# Tuning a minibinder against a GldM domain-containing protein

Target, a gliding motility-associated protein GldM C-terminal domain-containing protein from a Sphingobacteriaceae bacterium: MKKLVLISCFLFLATNNFAQTTKIKIKKAEPMAKVTLACIDTGIVQLSKILADKKLVIANNKFKLKIYSYEAVITGDSVVSIYEGKNELLPKEMIDRLTNQTSDIDLVIKITRILAYNEFNETINLNEVNLKVIK

Starting 76-residue minibinder: QSIQELAQEFEDFRQRYPEELADPAGVPRRLRRRILREARRHGRAFARWLFQNPNEEAYAVFEEIRAIVAALRAAQ

Binder helices 3 and 4 initially lie against a site combining hydrophobic target residues (F63, F120, I124, L126) with charged ones (K62, E119, E122). Helix 1 meets the target around I24. All structures and outcomes here come from prediction, with nothing measured in an assay. Each round mutates the parent sequence, meaning the best binder so far.

## Round 1

A47, in binder helix 3, rests against target F120. What does A47N do?

Result: Predicted binding is about the same, so the parent stays. N47 keeps that contact, reaches target F63 and hydrogen-bonds to target N118. Partly burying a polar amide may offset these additions.

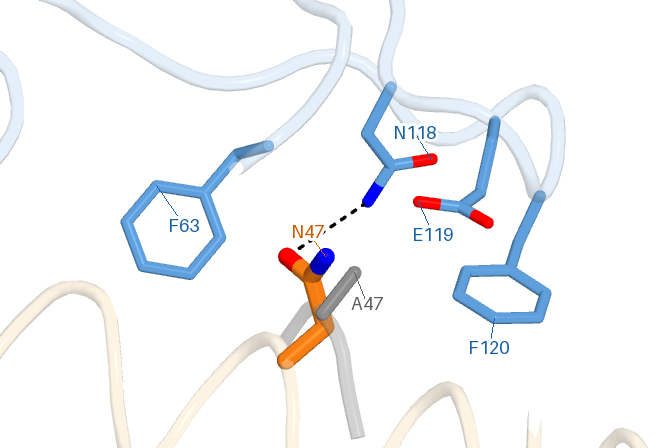
A47N near target F63, N118 and F120, with the old side chain gray, the new one orange and target residues blue. These views use one predicted model apiece and draw its polar contacts as dashes; the text follows the consensus of the predictions, so the two can differ.

## Round 2

V69, in helix 4, makes no consistent contact with the target. How does V69I fare?

Result: The predicted gain is large, and V69I joins the parent sequence. I69 only grazes target F120, but the binder repositions, bringing its E11 and R14 against target F18 while its E56 loses a salt bridge to target K62. The extra methyl group may act indirectly, by changing how the helices sit.

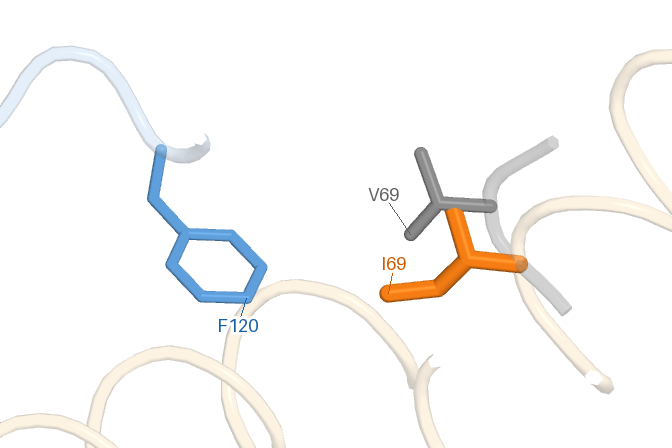
V69I beside target F120.

## Round 3

E11, in helix 1, now lies against target F18 and T22. What follows from E11P?

Result: It is predicted to weaken binding and is dropped. P11 loses both contacts, and binder R14 leaves target F18. Proline lacks a backbone amide hydrogen and probably distorts the helix.

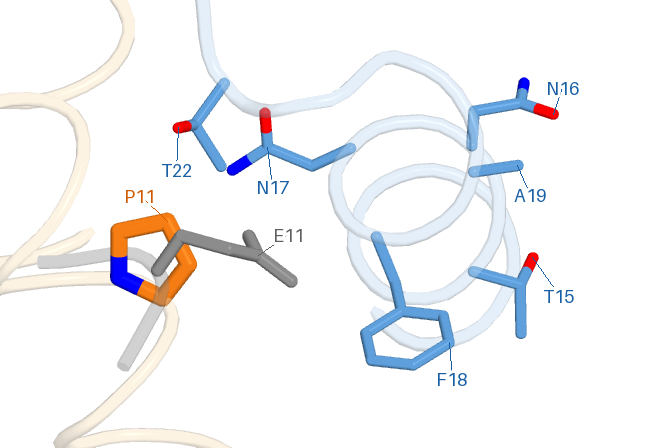
E11P near target F18 and T22.

## Round 4

Binder Q8 brushes target T22, and loop residue P24 has no partner. F51 nestles against target F63, I124 and L126, while N55 hydrogen-bonds to the backbone of target K25. What happens with Q8I/P24S/F51I/N55H?

Result: A large predicted loss leaves the parent in place. The variant cannot be placed reliably on the target. Branched isoleucine may fit poorly where the ring sat, but no single mutation can be blamed.

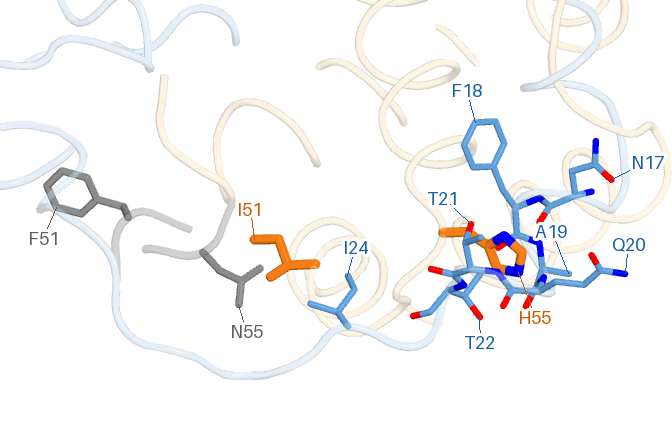
F51I and N55H overlaid on the parent's pose, with target F18, T22 and I24.

## Round 5

Binder A7 skims target T22 and I24, while Q15 and L21 touch nothing on the target. Y59, in helix 4, leans on target K62 and hydrogen-bonds to its backbone. What does A7S/Q15L/L21W/Y59Q bring?

Result: The set is predicted to diminish binding sharply and is discarded. W21 finds target F10, but Q59 gives up K62 and only grazes target F63. Losing tyrosine's ring and hydroxyl is a plausible cause.

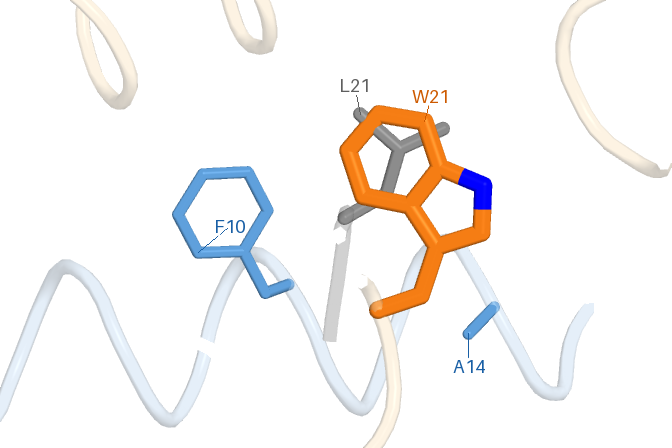
L21W near target F10 and A14, with the old binder overlaid on the new pose.

## Round 6

Binder Q4 and Y59 hydrogen-bond to the target backbone at I24 and K62, respectively. R40 contacts target F120, and E64 has no partner. How does Q4I/R40I/Y59R/E64Q compare?

Result: It gives a predicted loss and is not kept. Both hydrogen bonds vanish, I40 scarcely reaches F120, and binder F51 leaves target F63. R59 forms a salt bridge with target E30, but nearby K62 shares its positive charge and may repel it.

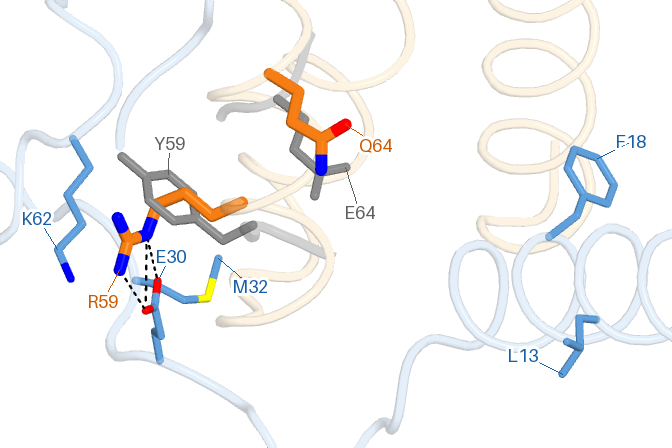
Y59R and E64Q with target E30, M32 and K62.

## Round 7

Binder G43 sits just within reach of target F120, and A67 has no partner. F51 meets target F63, I124 and L126, and Y59 holds target K62. What is the effect of G43F/F51M/Y59F/A67Q?

Result: Binding is predicted to weaken greatly, so the parent stands. No dependable complex emerges. A ring replacing glycine could crowd F120, and F59 lacks tyrosine's hydrogen-bonding hydroxyl, though neither change is isolated.

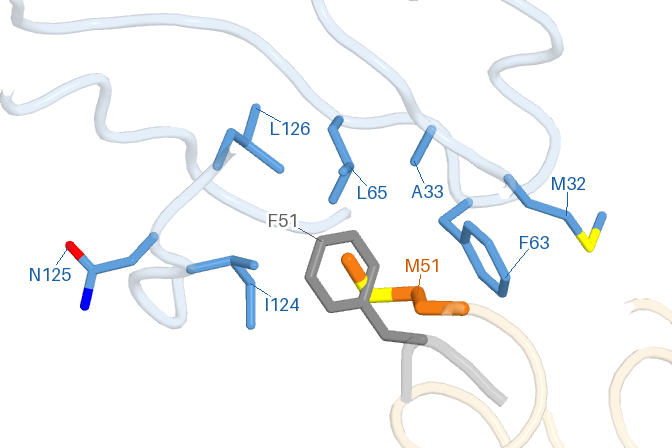
F51M among target F63, I124 and L126.

## Round 8

Binder A7 lightly touches target T22 and I24, and A47 rests against target F120. What does A7Y/A47F do?

Result: The pair is predicted to boost binding and is carried forward. F47 settles among target F63, L65, N118 and I124. The binder moves, and helix 1 releases target F18 and I24. Since Y7 makes no lasting contact, F47 filling a largely hydrophobic hollow is the likelier explanation, although the mutations are not tested separately.

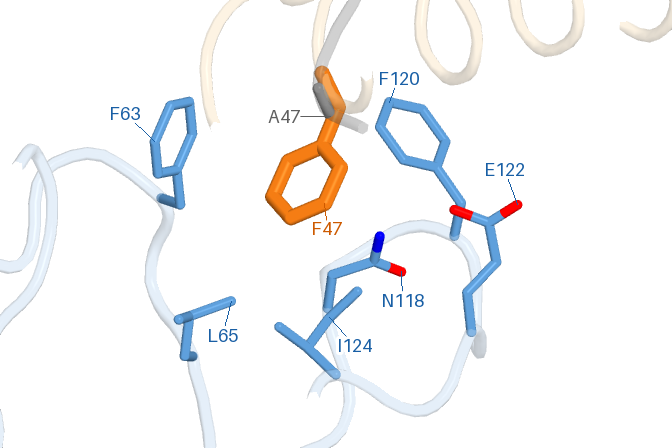
A47F among target F63, L65, N118 and I124.

## Round 9

Binder F51 contacts target F63, I124 and L126. R66, in helix 4, hydrogen-bonds to the backbone of target K62 and forms a salt bridge with target E119, despite nearby target K64. How does F51H/R66F fare?

Result: The predicted loss is large, and neither mutation is kept. The binder's placement becomes uncertain. Histidine is polar for that hydrophobic patch, and phenylalanine cannot make arginine's polar bonds, so either could be responsible.

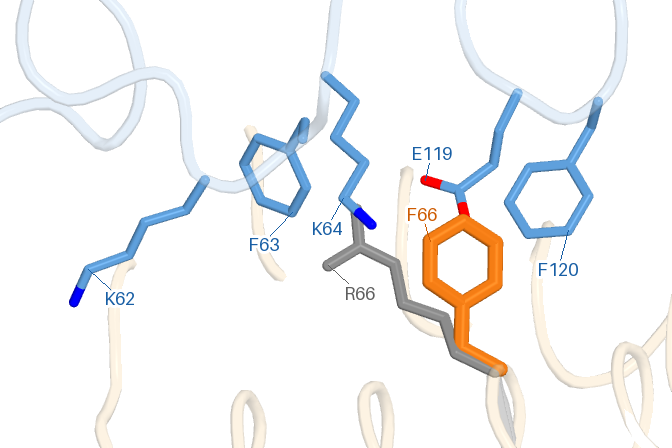
R66F overlaid on the parent's pose, near target K62, K64 and E119.

## Round 10

In helix 1, Q4, D12 and R14 are now clear of the target. R48, in helix 3, forms a salt bridge with target E122. What comes of Q4N/D12Q/R14K/R48H?

Result: A predicted gain makes this the parent sequence. H48 lies against E122 and hydrogen-bonds to it, while the other new residues stay off the target. A compact ring may fit here better than flexible arginine, but indirect effects from helix 1 remain possible.

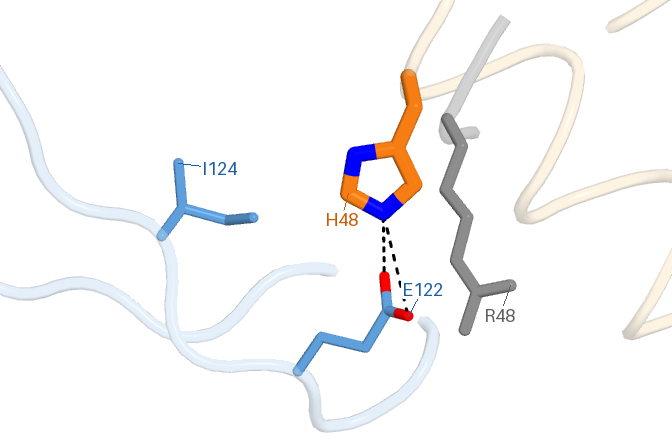
R48H beside target E122 and I124.

## Round 11

Binder F51 still sits against target F63, I124 and L126. What does F51M do alone?

Result: Predicted binding is essentially unchanged, and the parent keeps F51. The binder adjusts its position, with M51 holding F63 and trading I124 and L126 for target A33. A flexible hydrophobic chain apparently suffices, suggesting that the loss in round 7 involved the other mutations.

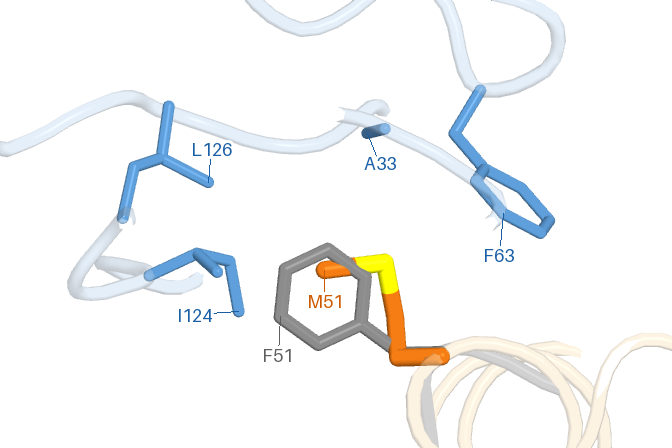
F51M near target A33, F63, I124 and L126, with the old binder overlaid on the new pose.

## Round 12

Binder F47 contacts target F63, L65, N118 and I124, beside F51 on target F63, I124 and L126. What happens with F47M/F51M?

Result: The pair is predicted to diminish binding and is dropped. M47 trades L65 and I124 for target E119 and F120, M51 loses L126, and binder Y59 loses its hydrogen bond to target K62. As F51M alone is neutral, the cost probably comes from removing the ring at 47, or both rings together.

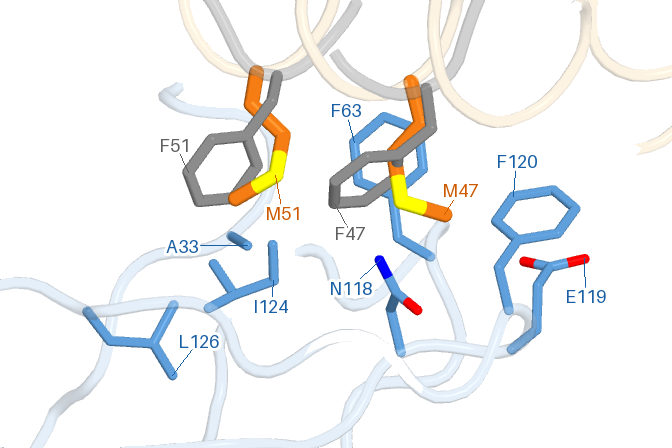
F47M and F51M with target F63, N118, F120 and I124.

## Round 13

Binder E11 is now away from the target, F47 and F51 share target F63 and I124, and H48 hydrogen-bonds to target E122. How does E11L/F47Y/H48R/F51M compare?

Result: It brings a large predicted loss, so the parent remains. Y47 hydrogen-bonds to the F63 backbone but loses target L65, M51 retains only F63, and R48 restores the salt bridge. The added hydroxyl may push the binder into its altered position, though reversing R48H could also matter.

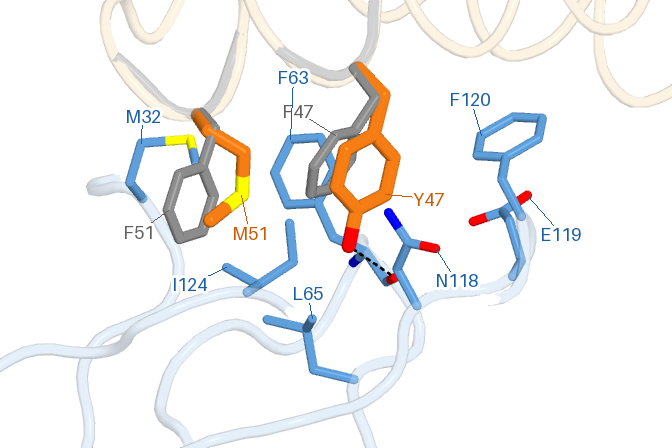
F47Y and F51M near target F63, L65 and I124, with the old binder overlaid on the new pose.

## Round 14

Binder R40 touches target F120, F47 and L50 both meet target F63, and R66 links target K62 and E119. What does R40Y/F47E/L50A/R66M bring?

Result: These mutations are predicted to weaken binding severely and are discarded. No reliable arrangement is found. Placing a charge in the hydrophobic hollow, trimming leucine and removing arginine's polar bonds could each contribute.

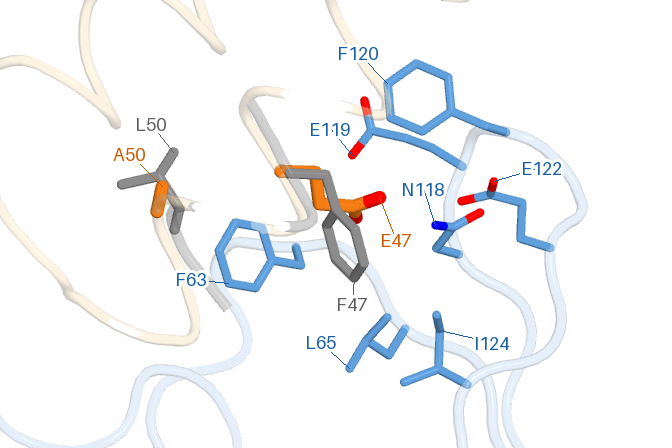
F47E and L50A overlaid on the parent's pose, with target F63, L65 and I124.

## Round 15

Binder R44 lies against target F120 and forms a salt bridge with target E122. N55 and E56 now lack partners, while Y59 contacts target M32, K62 and F63. What follows from R44V/N55L/E56V/Y59H?

Result: The parent stays, as the predicted loss is large. In the repositioned binder, L55 reaches target I26 and V56 reaches target A29. However, V44 cannot form the salt bridge and H59 keeps only F63, which probably outweighs those additions.

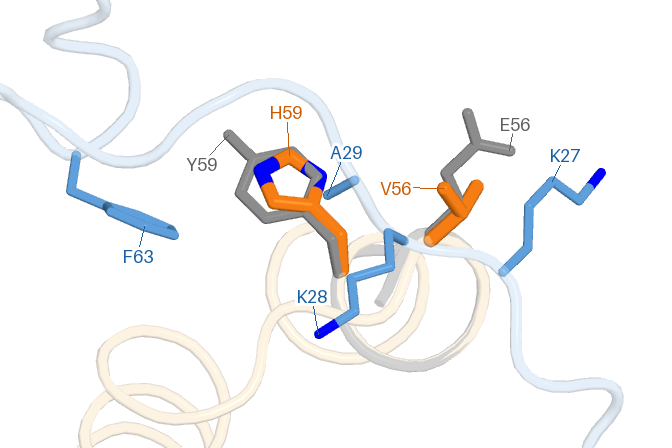
Y59H and E56V near target A29 and F63, with the old binder overlaid on the new pose.

## Round 16

Binder F51 meets target F63, I124 and L126, and E56 is unpaired. Y59 and R66 both hydrogen-bond to the backbone of target K62, and R66 also pairs with target E119. How does F51Y/E56Q/Y59E/R66E fare?

Result: The set is predicted to diminish binding greatly and is not kept. E59 and E66 form salt bridges with target K62 and K64, respectively. Yet both backbone hydrogen bonds disappear, E66 faces the like charge of E119, and Y51 loses L126. Pairing with flexible lysines seems to be poor compensation.

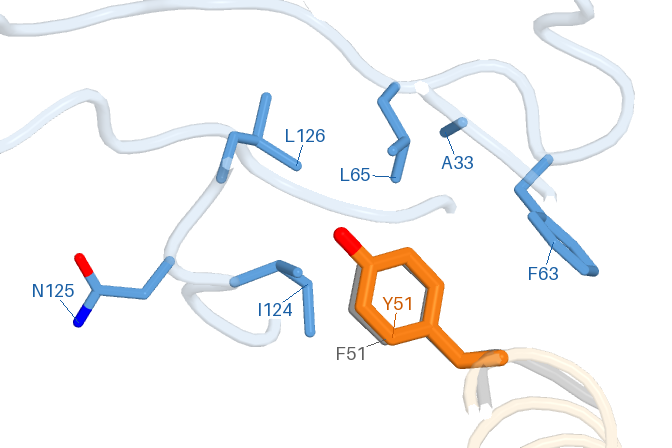
F51Y among target F63, I124 and L126.

## Round 17

Binder F62, in helix 4, spans target F63 and F120. What is the effect of F62I?

Result: This single mutation gives a large predicted loss and is dropped. I62 reaches only F120. As the binder moves, its R40 leaves target F120, its F51 leaves target L126 and its Y59 leaves target M32. The broad ring probably sets the register of both helices.

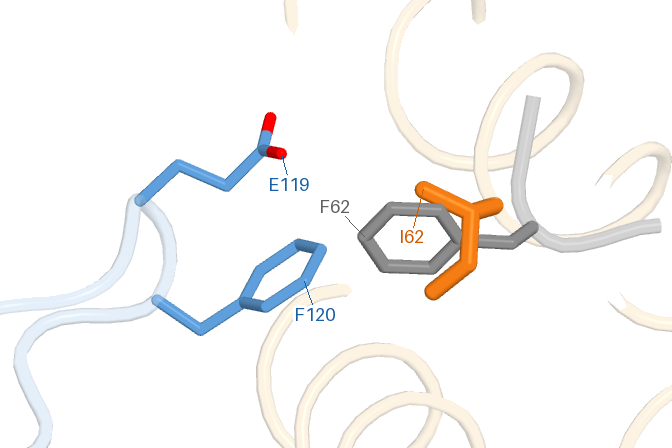
F62I near target E119 and F120, with the old binder overlaid on the new pose.

## Round 18

R40, in binder helix 3, lies against target F120. What does R40V do?

Result: There is no appreciable predicted change, and the parent keeps R40. V40 only brushes F120, so this contact appears dispensable.

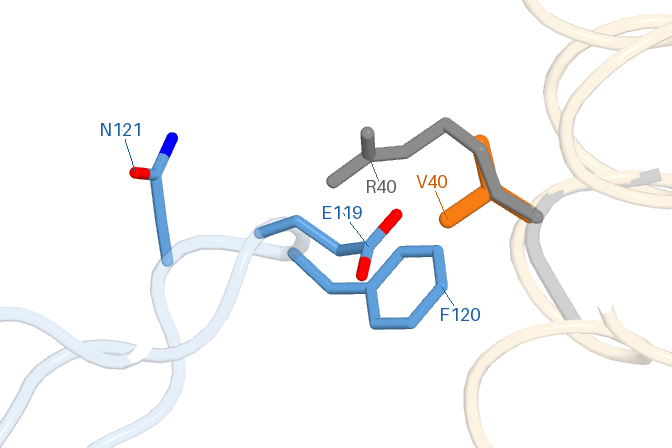
R40V near target E119, F120 and N121.

## What this target wants

The best design comes from round 10 and carries Q4N/A7Y/D12Q/R14K/A47F/R48H/V69I, a large predicted gain over the start: QSINELYQEFEQFKQRYPEELADPAGVPRRLRRRILREARRHGRAFFHWLFQNPNEEAYAVFEEIRAIIAALRAAQ

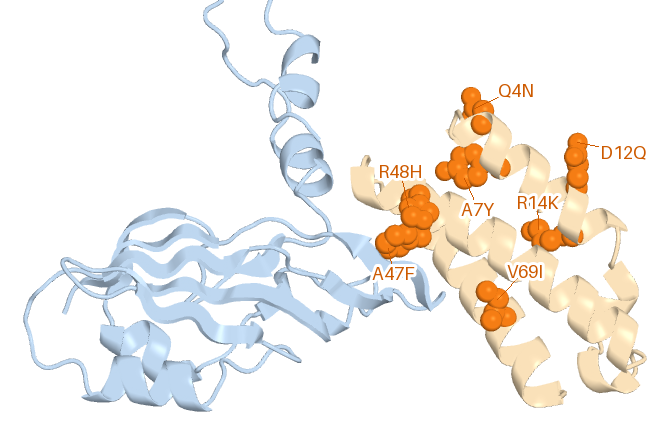
The final complex, with the target pale blue, the binder pale orange and side chains that differ from the start as orange spheres.

The predictions favor hydrophobic side chains from helices 3 and 4 gathered around target F63 and F120. The clearest evidence is for phenylalanine at binder position 62 and for isoleucine over valine at 69, despite its minimal contact. Phenylalanine is also favored at 47, beside L50. Position 51 accepts phenylalanine or methionine, and 40 tolerates valine.

Around this core, the predictions favor binder R44 and H48 facing target E122, Y59 and R66 bonding to the backbone of target K62, and R66 pairing with target E119. These preferences rest on combined mutations and are less certain.

They argue against proline at binder position 11, losing the ring at 62 and, more tentatively, charge at 47 or replacing Y59 or R66. Extra salt bridges or peripheral hydrophobic contacts do not rescue predicted binding when the central contacts are disturbed.